Editing a minibinder against an SRPBCC family protein

The target is an SRPBCC family protein from Microbacteriaceae, and the sequence used here may cover just one domain of it. The site lies between a long helix and the neighbouring strands and loops. The binder has 64 residues.

Target sequence: MNTIEVRGEVAAPASEVWSLLGDFGGVASWNPFVENARIDGDGIGMTRTVTAAGGARVIERLDVHDDDARHIRYTVELESGARSIADIRLEAGRDDTTAVVWQSIREGALTDEQQNSIIATLRSRIDALAEALTRRCTEERAS

Starting binder: MDKYVIVDLKTGEELTPQSFVFLSEEIIDDGPFVLYVNGRPLPPMSKDKILKAAIEIVFAEKKQ

The predicted pose of the binder on its target:
Amino acid sequence: MNTIEVRGEVAAPASEVWSLLGDFGGVASWNPFVENARIDGDGIGMTRTVTAAGGARVIERLDVHDDDARHIRYTVELESGARSIADIRLEAGRDDTTAVVWQSIREGALTDEQQNSIIATLRSRIDALAEALTRRCTEERAS
Amino acid sequence: MDKYVIVDLKTGEELTPQSFVFLSEEIIDDGPFVLYVNGRPLPPMSKDKILKAAIEIVFAEKKQ
Repeated sequence: MNTIEVRGEVAAPASEVWSLLGDFGGVASWNPFVENARIDGDGIGMTRTVTAAGGARVIERLDVHDDDARHIRYTVELESGARSIADIRLEAGRDDTTAVVWQSIREGALTDEQQNSIIATLRSRIDALAEALTRRCTEERAS
Repeated sequence: MDKYVIVDLKTGEELTPQSFVFLSEEIIDDGPFVLYVNGRPLPPMSKDKILKAAIEIVFAEKKQ
């Protein structure tokens, strides 16, 4: 198993961030890279079929959901058959901020170049998601 | 509305900005990539540069 962790900073209270990240079925409402999500089942083991514009599609299965710990984990399966695990925990910060601690967990050995590429990718994507969450929380407070 | 296509010059694969970001963990090569805007190519970019450009495009499109 190969674990890569990145942290994003959201300028909003952890409860507000959790209302979005912790809502497994509502991902399309806040994630700008998701066009739509089709939900099957409920609770642990439920799936969301997530689609981007252009037809890219993944199936994600909910494995852990803990409101008290603000912890969500799901398995991601690509059409290629490749699988990974997303593990996300929120940590409340000072002044109504939240750290989003995002782990990508994958099987197999990676070269140093592959590892560095995935780290850079996650850095950019999690920073973008944190910005999206900040904007969404800010807009909801202003309305 | 502008049309965007990203081409991986190593593989020939074509992706939209949204699909590129969505599949970014699976794209393990460092390019080069070419972004076409309404059919006009920009200079080739590394994976990191093209990913940041794709993110900006998606944010700009969602604001509309």

At the start, the binder's first helix sits against the target loops around F33 and A53, the loop after it reaches the target's strands, and the second helix lies along the target's long helix. Structures and outcomes alike are computed, with each effect reflecting how a modelled interface is rated, and nothing is measured. Every edit is to the binder, and each mutant is made from and compared with the running best, initially the starting binder.

1. With E25W + E26D + I55Y, the binder's predicted hold on the target loosens sharply. No reliable pose emerges, so the new contacts are unknown. In the starting binder, E25 pairs with target R106 and R125, E26 also pairs with R106, and I55 rests on target F33, S124 and A128. Lost charge pairing and crowding by the larger rings are both plausible causes.

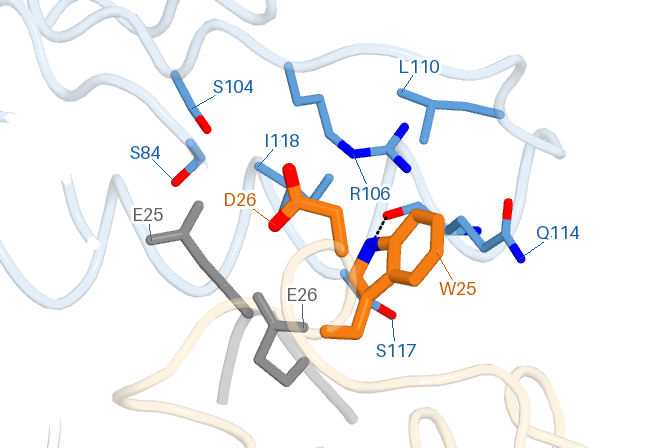
E25W + E26D near target S104, R106 and I118, with old side chains in gray, new ones in orange and target residues in blue. Throughout, dashed lines are the polar contacts of just the one model drawn; some don't hold up in repeat predictions, and the text doesn't count them.

2. In the event of Q18V + K62W, affinity will probably stay put. Valine at 18, in the first helix, gives up glutamine's hydrogen bonds to the backbone of target P32 and A53. Tryptophan at 62, in the second helix, trades a salt bridge with target E35 for packing against W30, A128, E131 and A132. The pose shifts, and gains and losses may cancel.

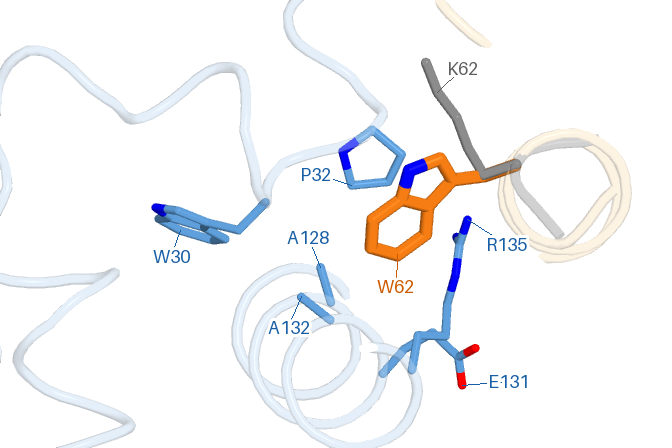
K62W near target W30, P32, E131 and R135, with the old binder laid onto the new pose.

3. When introduced into this binder, E25H + L51F is predicted to impair binding severely. Again the model cannot place the binder with confidence. Histidine is a poor stand-in for glutamate beside the target's arginines, and phenylalanine may be too bulky where binder L51 meets target T121 and S124, but neither idea is tested separately.

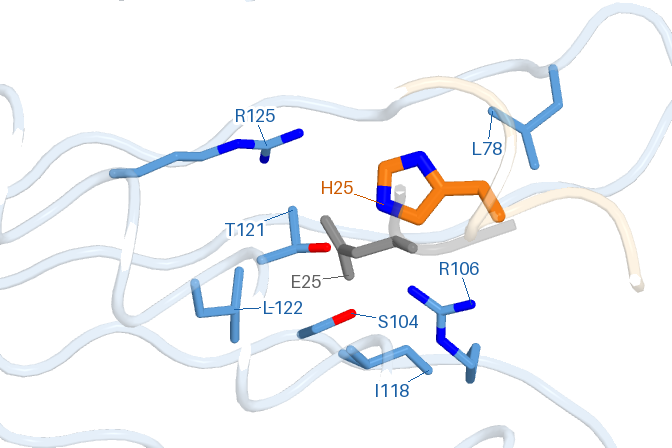
E25H near target S104, R106 and R125.

4. With E26F + K47L + L51M, the modelled hold tightens. In the binder's loop, F26 gives up the salt bridge to target R106 and spreads over V76, L78, A82, R83 and S84, a partly greasy patch that should suit a ring. In the second helix, L47 replaces lysine's hydrogen bond to target T121 with packing on E113, Q114 and S117, while M51 also meets S117. The edits cannot be credited separately, and all three enter the running best.

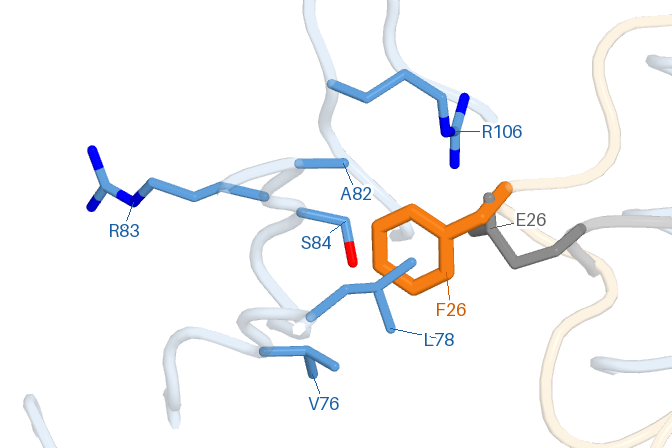
E26F near target V76, L78, A82, R83 and S84.

5. In the event of K52F, affinity is expected to stay about where it is. Lysine and phenylalanine at this second-helix position both lean on target A120. The ring finds no further partner, which suggests that extra hydrophobic bulk has little to cover here.

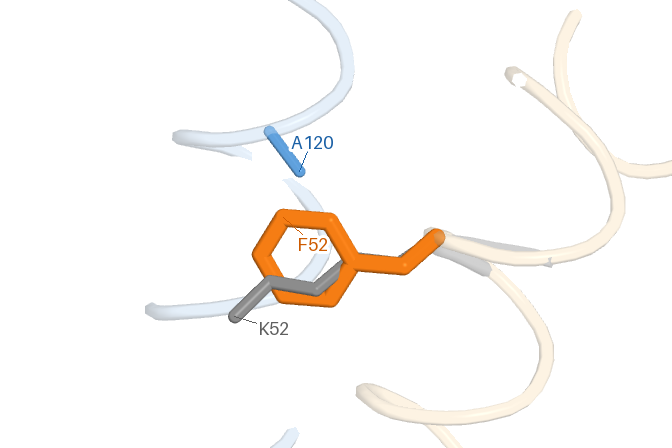
K52F beside target A120.

6. Introducing I27T + L47F + K52H greatly impairs predicted binding. Binder position 27, in the loop, only grazes target Q114 either way. F47 stays on target E113 and S117 but leaves Q114, and H52 drifts off A120. Elsewhere, binder V21 and S24 stop packing on target T121 and D30 loses its hydrogen bond to T111, so the damage may come from a broader change in seating.

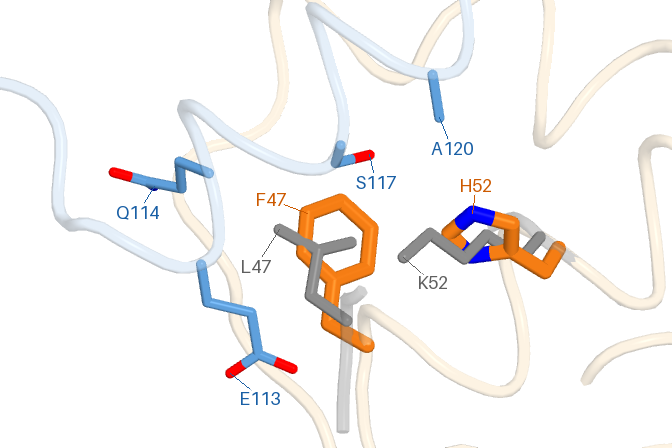
L47F + K52H near target E113, Q114, S117 and A120.

7. With S24A, the predicted hold is essentially unchanged. Alanine in this loop position cannot make serine's hydrogen bond to target T121, yet it still packs there. A small side chain that fits seems to be enough.

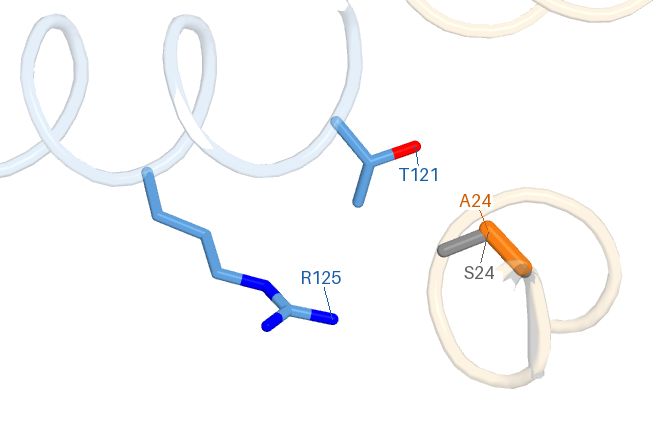
S24A near target T121 and R125.

8. Given S19A + F22Y + E25N, affinity will probably stay put. In the first helix, A19 drops a hydrogen bond to the backbone of target A53, while Y22 stays on V34, V50 and V58 and adds a hydrogen bond to E60. Binder N25 loses the salt bridges to target R106 and R125 but keeps the bond to S104. In this combination, at least, position 25 can do without its charge.

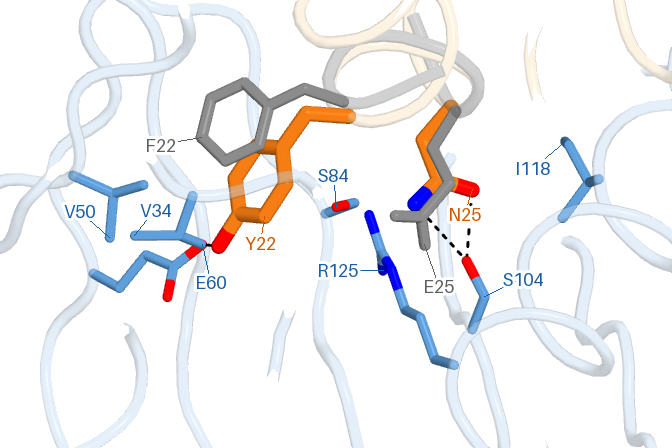
F22Y + E25N near target V34, V50, E60, S104 and R125.

9. On its own, I55L is predicted to impair binding severely. Isoleucine in the second helix touches target F33, A120 and S124, whereas leucine keeps only A120. The two side chains are equal in size and similarly greasy, so shape is the likely explanation: isoleucine branches closer to the backbone, which may be what fits this spot.

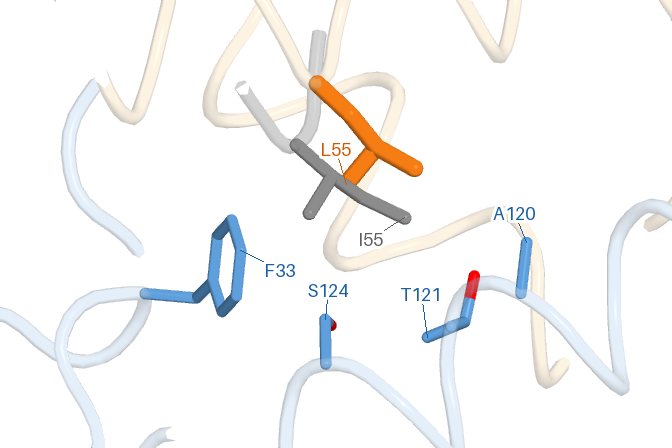
I55L near target F33, A120, T121 and S124.

10. With L23V + D30W + L47M, the computed hold loosens a great deal. Binder position 23, in the first helix, moves from target A56 to L78. Tryptophan at loop position 30 meets target Q114 but loses aspartate's hydrogen bond to T111, and methionine at 47 keeps only E113 of leucine's partners. A weaker grip near the start of the target helix is a reasonable guess at the cause.

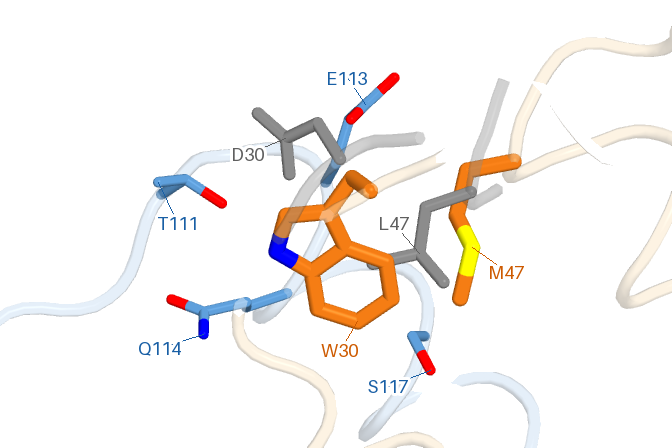
L47M + D30W near target T111, E113, Q114 and S117.

11. In the event of V21T + S24L + K52Y, affinity will probably fall steeply. Binder T21, in the first helix, keeps target F33 but leaves T121. L24 also leaves T121, for S117 and I118, while Y52 stays on A120. Since a ring at 52 was tolerated earlier, suspicion falls on the more polar residue at 21 and the larger one at 24.

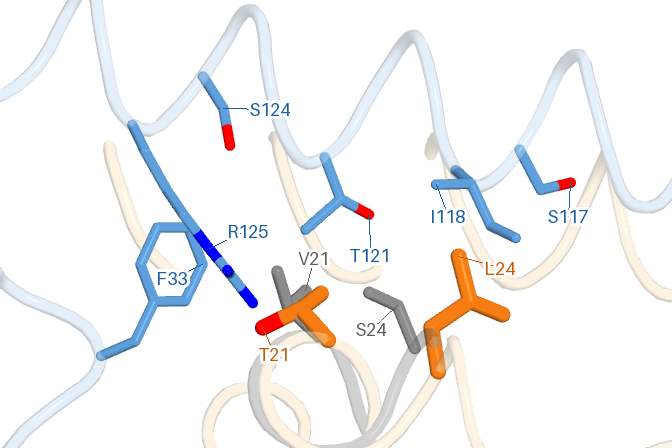
S24L + V21T near target F33, S117, I118 and T121.

12. Introduced alone, F22Y has no appreciable effect on predicted binding. The ring still sits on target V34, V50 and V58, and its hydroxyl bonds to E60. That gain may be offset by lost packing on target A52, A56 and R57, and by binder E25 losing its salt bridges.

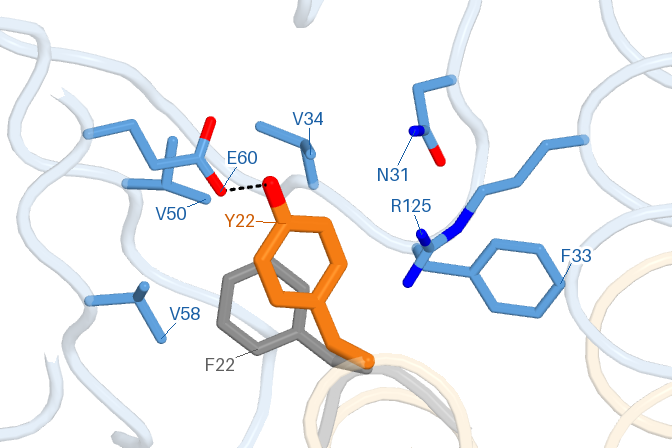
F22Y near target V34, V50, V58 and E60.

13. With F22E + S24N + L47F, the predicted hold becomes far looser. Binder E22 pairs with target R125 and bonds to N31, but abandons the valines that the ring covered. N24 still bonds to target T121, and F47 keeps all of leucine's partners. Uncovering the hydrophobic patch is an appealing explanation, although L47F was also in an earlier mutant that fared badly.

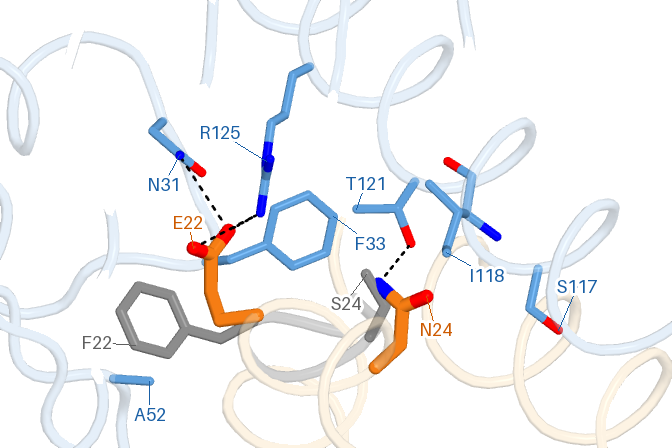
F22E + S24N near target N31, F33, T121 and R125.

14. Given S19E + F26H, affinity is expected to stay put. Binder E19 exchanges serine's hydrogen bond to the backbone of target A53 for bonds to G55 and A56. H26 loses target V76 but still covers L78, A82, R83 and S84, hinting that a smaller, more polar ring can do much the same job.

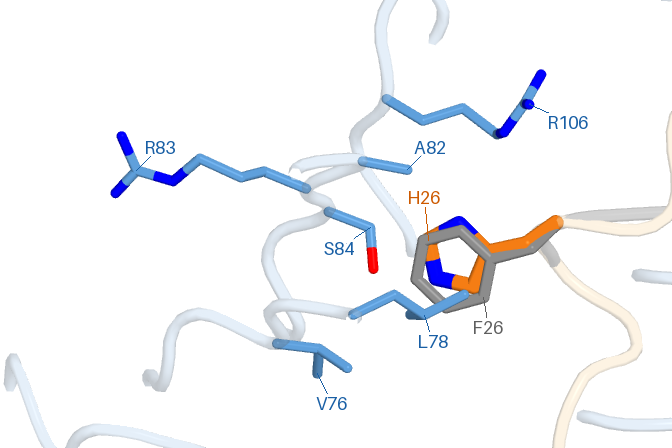
F26H near target V76, L78, A82, R83 and S84.

15. When introduced together, D29N + D30F + L47F strongly impair modelled binding. Neither of the binder's loop residues, N29 or F30, keeps steady contact, so the hydrogen bond to target T111 is gone. F47 leaves target Q114, and the backbone of binder I28 loses its bond to that residue too. The loop appears to come away from the target, though no single edit can be blamed.

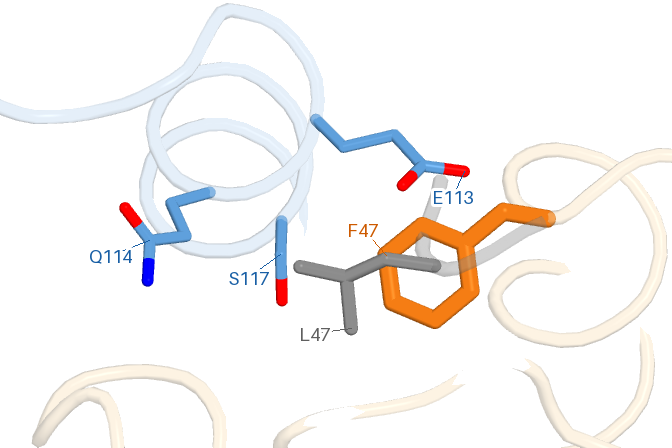
L47F near target E113, Q114 and S117.

16. With I28L + K63R, the predicted hold tightens. Loop position 28 makes the same backbone hydrogen bond to target Q114 as before. At the end of the second helix, lysine hardly reaches target E131, whereas arginine forms a salt bridge with it. That is the more visible explanation, but the edits are not separated, and both join the running best.

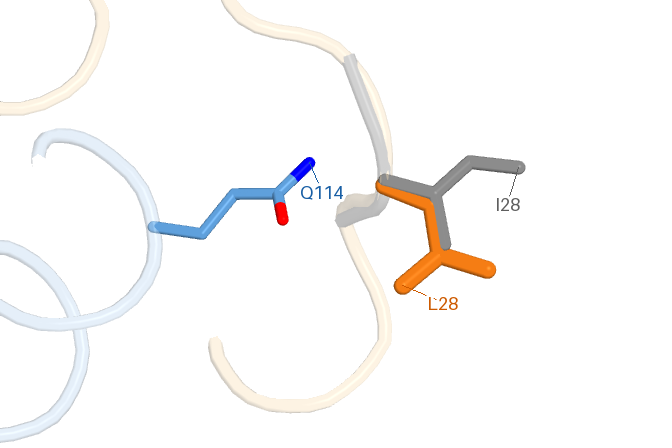
I28L beside target Q114.

17. In the event of S19A + M51I, affinity will probably stay put. Binder A19 again gives up the hydrogen bond to target A53, and isoleucine at 51 rests on S117 just as methionine does. That hydrogen bond looks dispensable, and position 51 seems to accept either aliphatic shape.

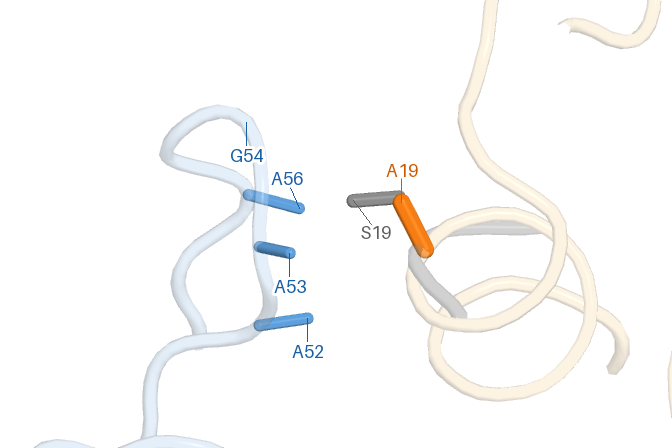
S19A near target A52, A53, G54 and A56.

18. When introduced into this binder, D48L improves predicted binding. Aspartate, early in the second helix, sits close to the like charge of target E113. Leucine removes that charge and packs on E113, while keeping the backbone hydrogen bond to it and the contact with N116. Less repulsion and better packing probably outweigh the hydrogen bonds that binder Q18 loses elsewhere. The edit goes into the running best.

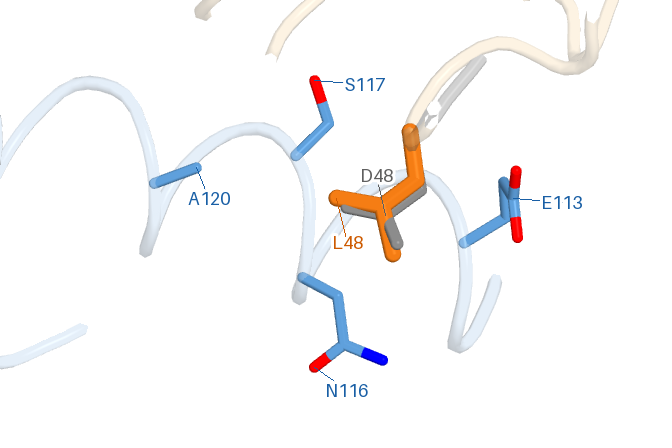
D48L near target E113, N116, S117 and A120.

19. With L28W + R63Y, the modelled hold is about the same. Binder W28 keeps the backbone bond to target Q114, which needs no particular side chain. Y63 replaces the salt bridge with packing on target P32, E131 and R135, plus a backbone hydrogen bond to R135, in what may be an even trade.

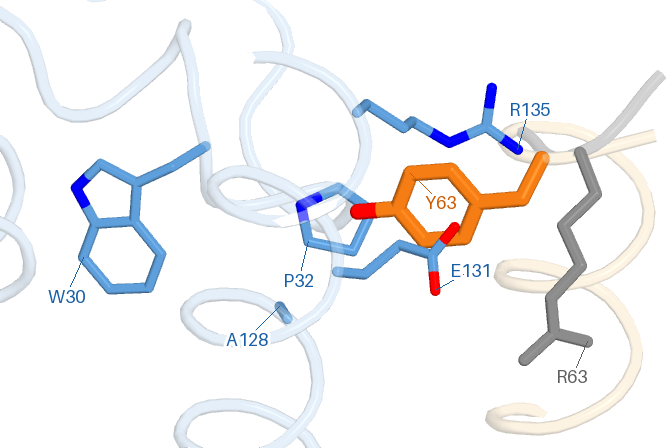
R63Y near target P32, E131 and R135.

The best design overall is mutant 18, carrying E26F + I28L + K47L + D48L + L51M + K63R. Its modelled interface is confident, and it is predicted to bind far better than the starting binder.

Final binder: MDKYVIVDLKTGEELTPQSFVFLSEFILDDGPFVLYVNGRPLPPMSLLKIMKAAIEIVFAEKRQ

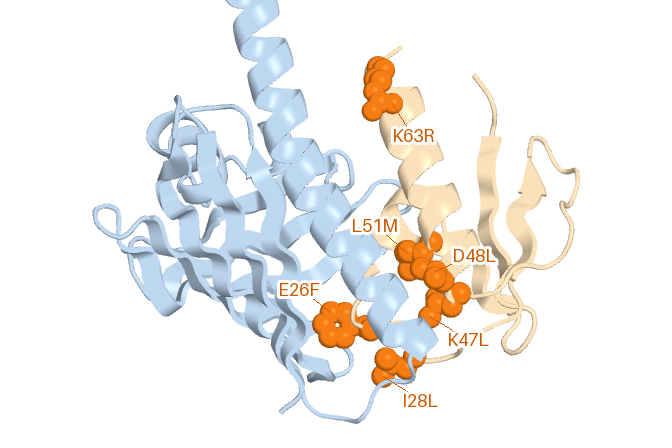
The final complex, with the target in pale blue, the binder in pale orange and side chains that differ from the start as orange spheres.

The predictions favor a binder that sets rings on two target patches: phenylalanine or tyrosine at binder position 22 against V34, V50 and V58, and phenylalanine, or perhaps histidine, at 26 against L78 and its neighbours. Along the target's long helix they favor aliphatic side chains, with leucine at 47 and 48, methionine or isoleucine at 51, and isoleucine specifically at 55. Around target T121, they favor valine at 21 and a small serine or alanine at 24.

The preferred polar contacts come from binder E25 to target S104 and R125, though asparagine passes in one combination, from D30 to T111, and from R63 to E131, where tyrosine may also serve. Positions 19 and 28 look permissive.

The clearest things to avoid are leucine at 55 and a negative charge at 48, beside target E113. Large rings at 25 or 30, phenylalanine or methionine at 47, glutamate at 22 and larger residues at 24 appear only in mutants predicted to bind far worse, but always alongside other edits, so they remain suspects whose individual cost is unknown.